The starting design is a 71-residue minibinder that lays two helices against the sensor histidine kinase RcsC from Methylobacteriaceae, covering a target helix and the strand and loops beside it. All structures and binding effects described here come from computation rather than measurement.

Target sequence: MTSDLDRHDQASRQEDPRQDELDAPCDAAPVVLLVEDDGLLLMEAADTLAEAGFTVLEAPHADQALKVLESRPDVEVLMTDVDMPLGSMNGFALARLVSRRWPRIPVLVVSGMGSPGPHDMPPGARFIPKPYAPSALVRTLHDTVRRAA

Starting binder sequence: SRRRELRRKLREGLREVYPRIVEEHGWEGNPERQRAVRHAVYEVRQRYLDRGSDEDLSVESLYDEVLRLLQ

From the binder's first helix, Arg7, Arg11 and Arg15 form salt bridges with the target's Glu58, Asp47 and Glu44, respectively, while Leu14 rests on target Met43 and Tyr18 on target Leu40. From the second helix, Arg35 touches target Leu86, and Arg38 pairs with target Asp38. Binder Tyr42 lies over the target's Gly39, Leu42 and Pro60 and hydrogen-bonds to its Glu58. Binder Arg45 crosses the target's Met43 and bridges its Asp47 and Glu58.

Every swap is made in the binder, and each mutant is built from and compared with the baseline, the best design so far.

Can you tell whether Arg45→His damages the interface? Yes, predicted binding suffers badly. Arginine reaches from the second helix to both Asp47 and Glu58 of the target, whereas the histidine mutant has no reliable placement. Histidine is shorter and mostly uncharged, so it probably cannot reproduce that arrangement.

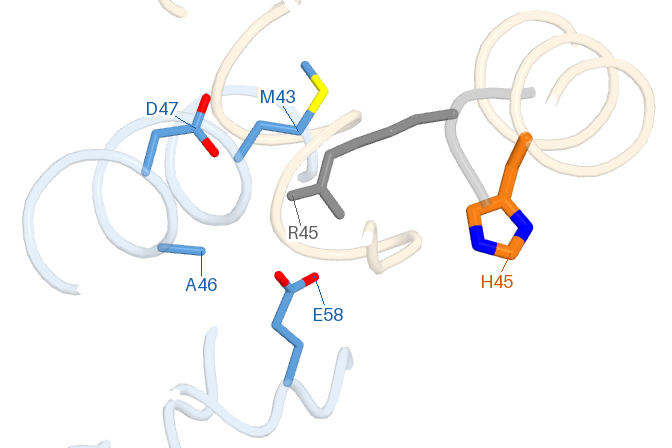
Arg45→His overlaid on the earlier pose, with the old side chain in gray, the new one in orange, and target Met43, Ala46, Asp47 and Glu58 in blue. Each close-up shows one of several predicted models, with close polar atoms joined by dashes; only those that persist from model to model count as bonds in the text.

In which direction does His39→Asn push binding? Upward, by prediction. Histidine at this second-helix position has no lasting partner, while asparagine hydrogen-bonds to the backbone of target Gly39. Glycine leaves its backbone accessible, which plausibly suits a small amide. Binder Arg35 also leaves target Leu86 for a salt bridge with target Asp37, and binder Arg11 stops touching target Glu44. This mutant becomes the baseline.

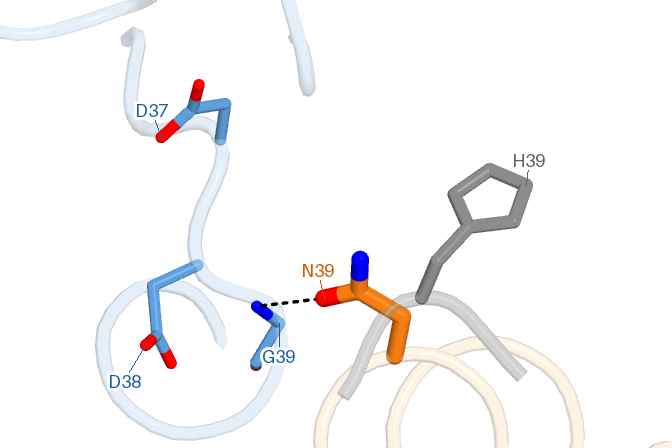
His39→Asn beside target Asp37, Asp38 and Gly39.

What impact does Ser58→Thr have on binding strength? Computed strength is essentially unaffected. Neither side chain makes steady contact with the target from this binder loop, so the extra methyl group seems to have little to act on. The binder keeps Ser58.

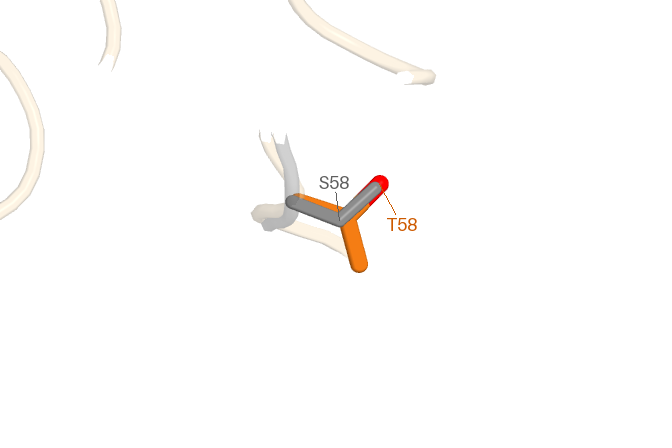
Ser58→Thr, with the old binder overlaid on the new pose and no target residue near enough to draw.

Does Arg35→Lys/Arg45→Glu harm the interface? Yes, binding likely suffers. On the second helix, Lys35 preserves the salt bridge to target Asp37, but Glu45 gives up arginine's bridges and puts a negative charge near target Glu58. The binder shifts, its Arg11 now pairing with target Glu58 and its Arg15 with target Asp47. The charge reversal is a plausible cause, though this mutant cannot separate the two swaps.

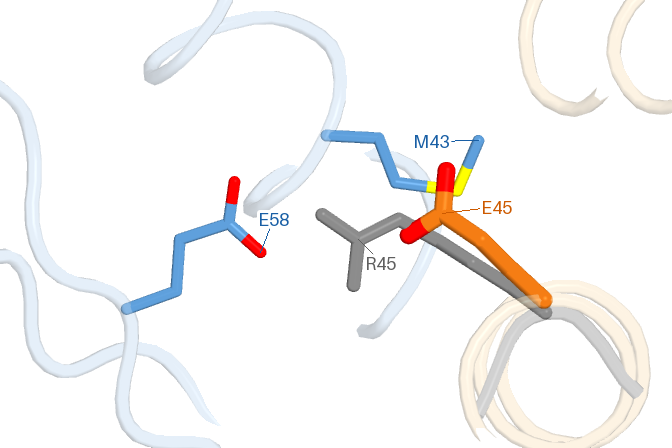
Arg45→Glu near target Met43 and Glu58, with the old binder overlaid on the new pose.

Which way does Tyr42→Asn move binding? Sharply downward in the model. Tyrosine covers the target's Gly39 and Leu42 and hydrogen-bonds to its Glu58, while asparagine only grazes the first two. Binder Gln46 picks up a hydrogen bond to target Glu58, but binder Asn39 loses its backbone bond. A small side chain apparently leaves this patch underfilled.

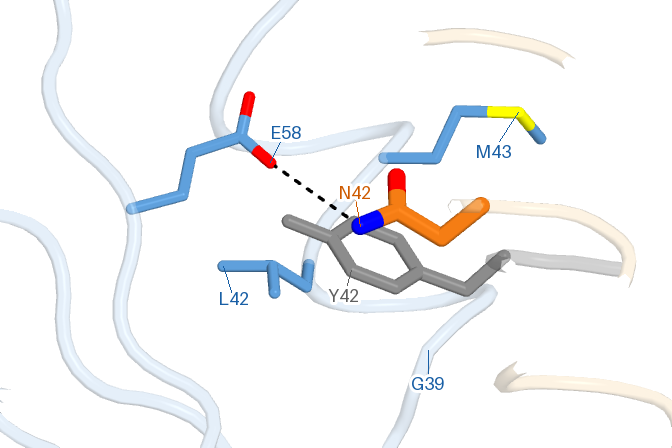
Tyr42→Asn among target Gly39, Leu42, Met43 and Glu58.

How does Arg7→Leu/Arg38→Phe affect binding strength? Predicted strength falls steeply. In the baseline, Arg7 ties the first helix to target Glu58, and Arg38 ties the second to target Asp38 while leaning on target Leu40. Neither hydrophobic replacement can form a salt bridge, and no convincing bound arrangement emerges. Either swap, or both, could be responsible.

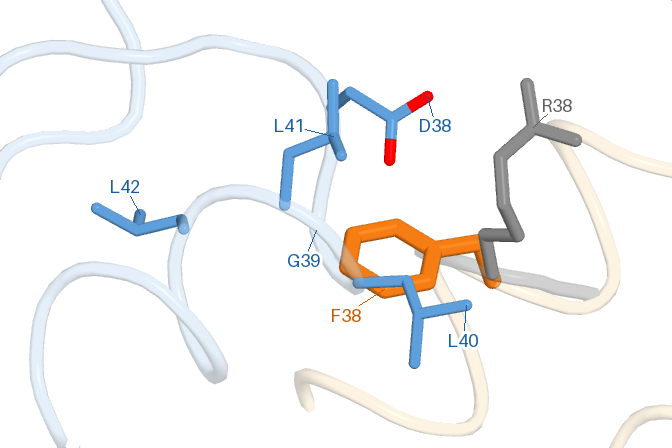
Arg38→Phe overlaid on the earlier pose, beside target Asp38, Gly39, Leu40, Leu41 and Leu42.

Would you expect Arg15→Lys to damage the interface? No, binding likely holds. Lysine keeps the first helix's salt bridge to target Glu44 and also lies against that residue, suggesting that either positive side chain serves about equally here. The baseline is unchanged.

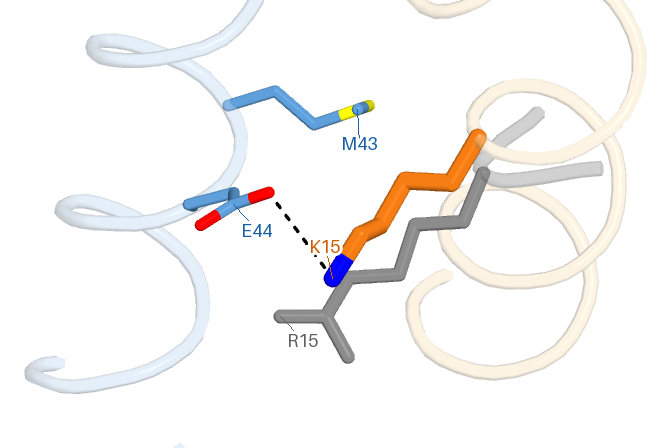
Arg15→Lys next to target Met43 and Glu44.

In which direction does Arg45→Val send binding? Far downward, according to the prediction. Valine might seem a reasonable neighbor for target Met43, but it is short and offers nothing to the target's Asp47 and Glu58, which arginine bridges. That may be why the mutant cannot be placed with confidence.

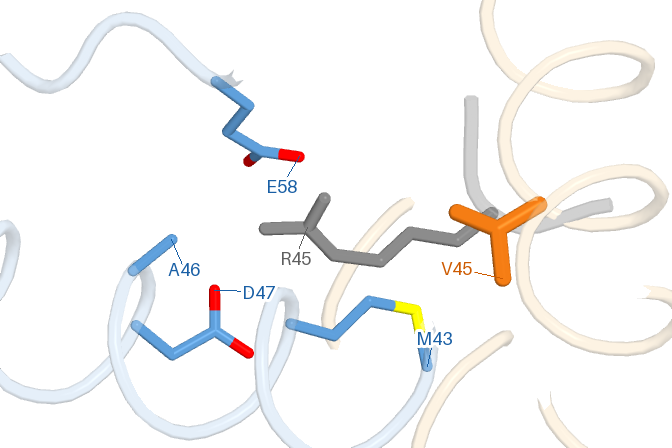
Arg45→Val with target Met43, Ala46, Asp47 and Glu58.

What does Tyr42→Phe do to binding strength? Modelled strength drops greatly. The ring still sits against the target's Gly39 and Leu42 and touches its Glu58, but the hydrogen bond disappears with the hydroxyl, and the binder shifts. This position appears to need a hydrogen-bond donor as well as an aromatic surface.

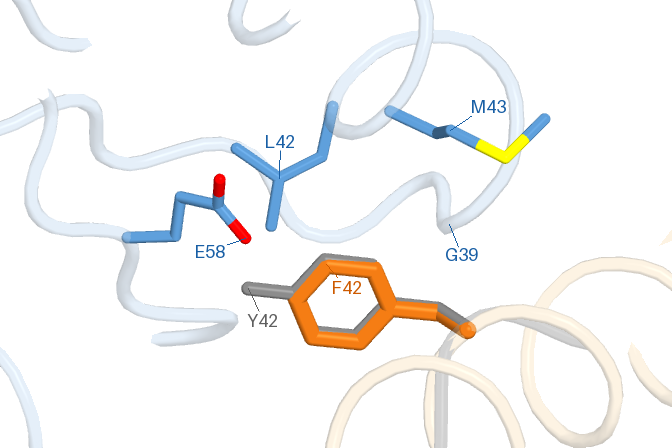
Tyr42→Phe near target Gly39, Leu42, Met43 and Glu58, with the old binder overlaid on the new pose.

Is Glu28→Lys damaging to the interface? Yes, binding is expected to suffer severely. Glu28 sits in a binder loop without any stable target contact, yet the lysine mutant has no dependable docking position. The contacts do not explain this result.

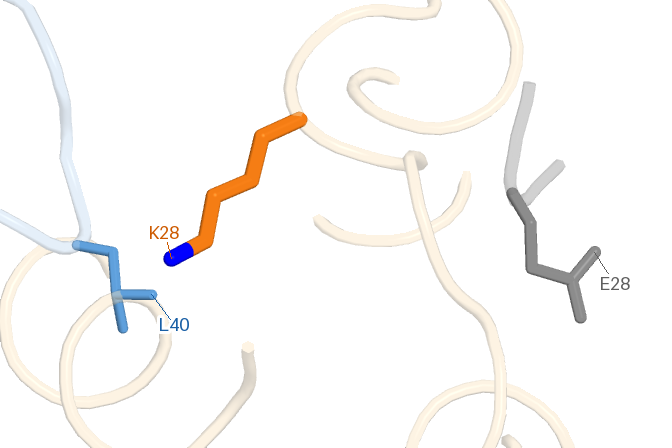
Glu28→Lys overlaid on the earlier pose, with target Leu40.

Where does Leu14→Lys/Arg45→Asn take binding? Steeply downward in the calculation, with no trustworthy bound structure. Leu14 and Arg45 meet target Met43 from different helices. Lysine brings a charge to that hydrophobic contact, and asparagine cannot make arginine's salt bridges. Both could hurt, and their shares are unknown.

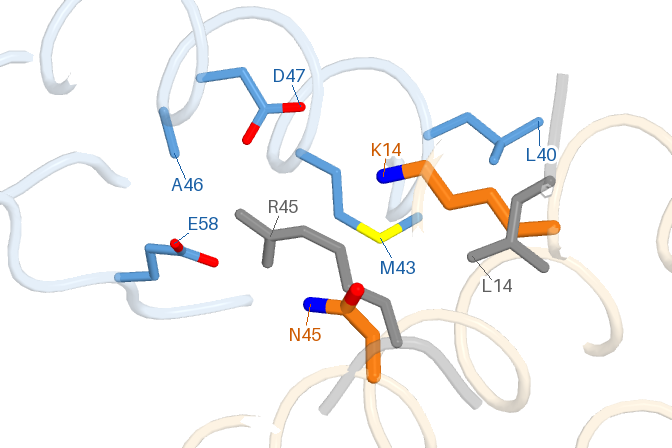
Leu14→Lys/Arg45→Asn around target Leu40, Met43, Ala46, Asp47 and Glu58.

What is the impact of Arg45→Glu by itself? Predicted binding strength decreases. The bridges to target Asp47 and Glu58 again give way to like charges close together, and the binder shifts so that its Arg15 and Arg11 take over those acids. This compensation may be why glutamate costs less than histidine or valine. The swap also seems sufficient to account for the earlier loss alongside Arg35→Lys.

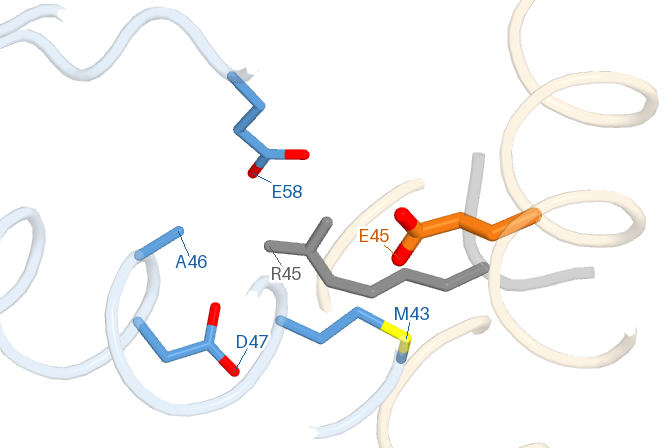
Arg45→Glu facing target Met43, Ala46, Asp47 and Glu58.

Can you say whether Arg45→Lys weakens the interface? Yes, binding likely suffers a great deal. Lysine still lies on the target's Met43 and bridges its Asp47 and Glu58, so the contacts alone do not account for the loss. Perhaps arginine's broad guanidinium group holds two acids in a geometry that a single amino group cannot match.

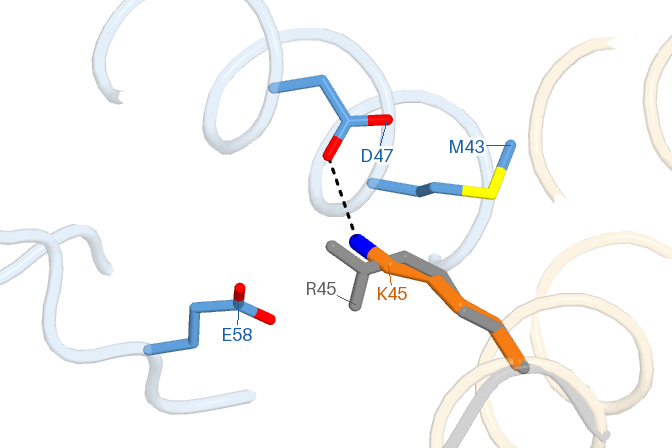
Arg45→Lys near target Met43, Asp47 and Glu58, with the old binder overlaid on the new pose.

Which way does Arg45→Trp push binding? Strongly downward, as computed. Tryptophan retains contact with target Met43 but forms no salt bridges. Binder Val41 now touches that methionine too, and binder Arg4 replaces Arg11 as the partner of target Glu51. Hydrophobic contact does not appear to make up for the missing arginine.

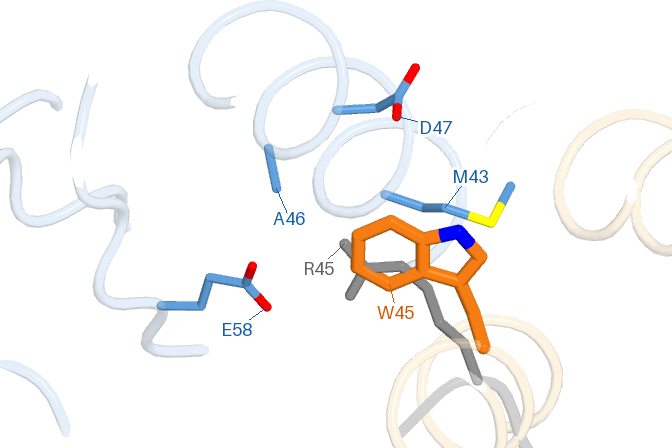
Arg45→Trp alongside target Met43, Ala46, Asp47 and Glu58.

How does Arg7→Leu alone change binding strength? Expected strength decreases sharply. The first helix gives up its salt bridge to target Glu58, and the binder's placement becomes uncertain, suggesting that this charge pair is an anchor. Since this swap does so much harm alone, the earlier double mutant says little about Arg38→Phe.

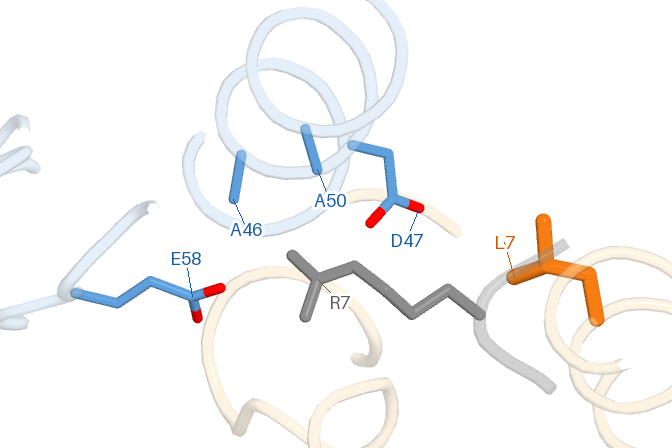
Arg7→Leu overlaid on the earlier pose, with target Ala46, Asp47, Ala50 and Glu58.

Does Arg15→Leu damage the interface? No, it likely benefits binding. The first helix trades a salt bridge with target Glu44 for packing against target Leu40 and Met43. Covering these hydrophobic side chains is plausibly worth more than the charge pair that arginine or lysine supplies. Elsewhere, binder Arg35 gains a bridge to target Asp38, and binder Arg11 loses one to target Glu51. Leu15 joins Asn39 in the baseline.

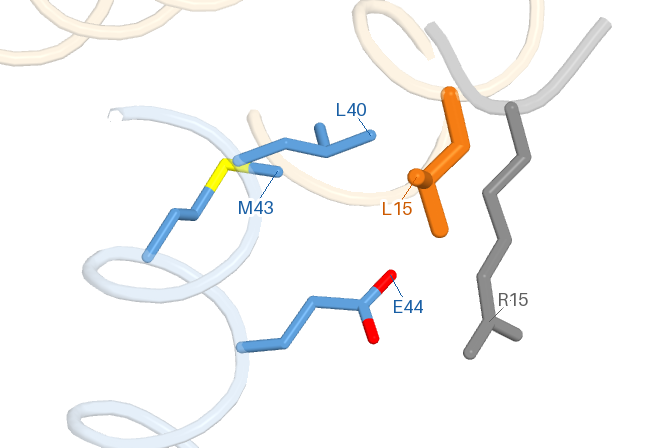
Arg15→Leu beside target Leu40, Met43 and Glu44.

In which direction does Arg35→Lys/Tyr42→Trp move binding? Upward in the model. Tryptophan keeps tyrosine's contacts, including the hydrogen bond to target Glu58, and extends onto target Pro60. Lys35 holds the bridge to target Asp37 but lets go of target Asp38. A larger ring that still donates a hydrogen bond is an attractive explanation, although neither swap can be credited alone. Both enter the baseline.

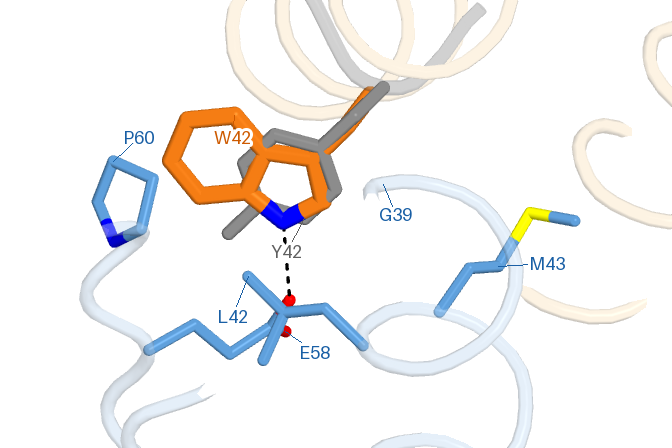
Tyr42→Trp among target Gly39, Leu42, Met43, Glu58 and Pro60.

What effect does Trp42→Tyr/Gln46→Lys have on binding strength? Predicted strength decreases greatly. Tyrosine keeps the hydrogen bond but loses tryptophan's packing against target Glu58 and Pro60. One turn along the second helix, Gln46 brushes target Glu58, whereas Lys46 finds no steady partner. The smaller ring may contribute, but its effect cannot be separated from that of the lysine, and neither swap is kept.

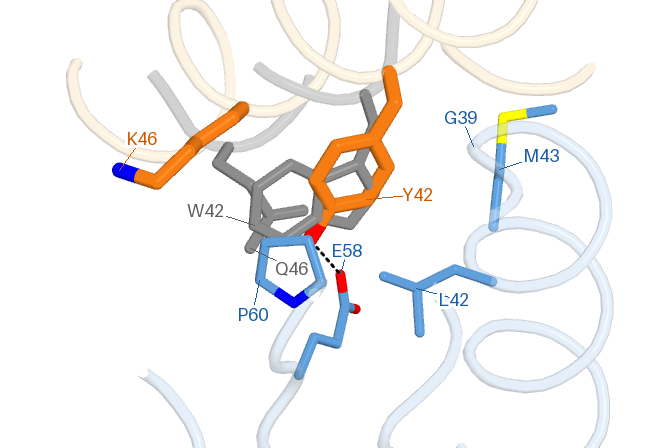
Trp42→Tyr/Gln46→Lys with target Gly39, Leu42, Met43, Glu58 and Pro60.

The best design overall carries Arg15→Leu/Arg35→Lys/His39→Asn/Tyr42→Trp. It is predicted to bind far better than the starting design, and its interface is modelled with confidence.

Final binder sequence: SRRRELRRKLREGLLEVYPRIVEEHGWEGNPERQKAVRNAVWEVRQRYLDRGSDEDLSVESLYDEVLRLLQ

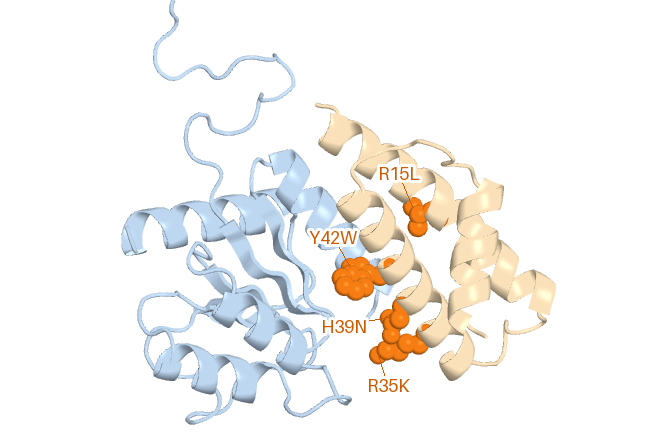
The whole final complex, with the target in pale blue, the binder in pale orange, and side chains that differ from the start as orange spheres.

Against this target, the predictions favor a binder that covers the hydrophobic patch around target Leu40 and Met43 and meets the surrounding acids with well-placed positive charges. Binder Arg7 and Arg45 appear central, and both bridge target Asp47 and Glu58 in the final design. Position 45 favors arginine over every replacement tried, even lysine. Binder position 42 favors an aromatic ring that can donate a hydrogen bond to target Glu58, with tryptophan, accompanied by Lys35, in the best design. Binder position 15 favors leucine against target Met43, and position 39 an asparagine that reaches the backbone of target Gly39.

Around this core, the binder's Lys35 and Arg38 pair with target Asp37 and Asp38, its Arg4 and Arg8 pair with target Glu51, and its Arg11 and Tyr18 rest on target Met43 and Leu40, though their separate contributions are not established. The predictions argue against replacing binder Arg45, putting leucine at position 7, or removing either the ring or the donor at position 42. They also caution against adding positive charge simply because the site is acidic, since lysine in place of binder Glu28 is computed to be very costly even though that glutamate has no steady contact with the target.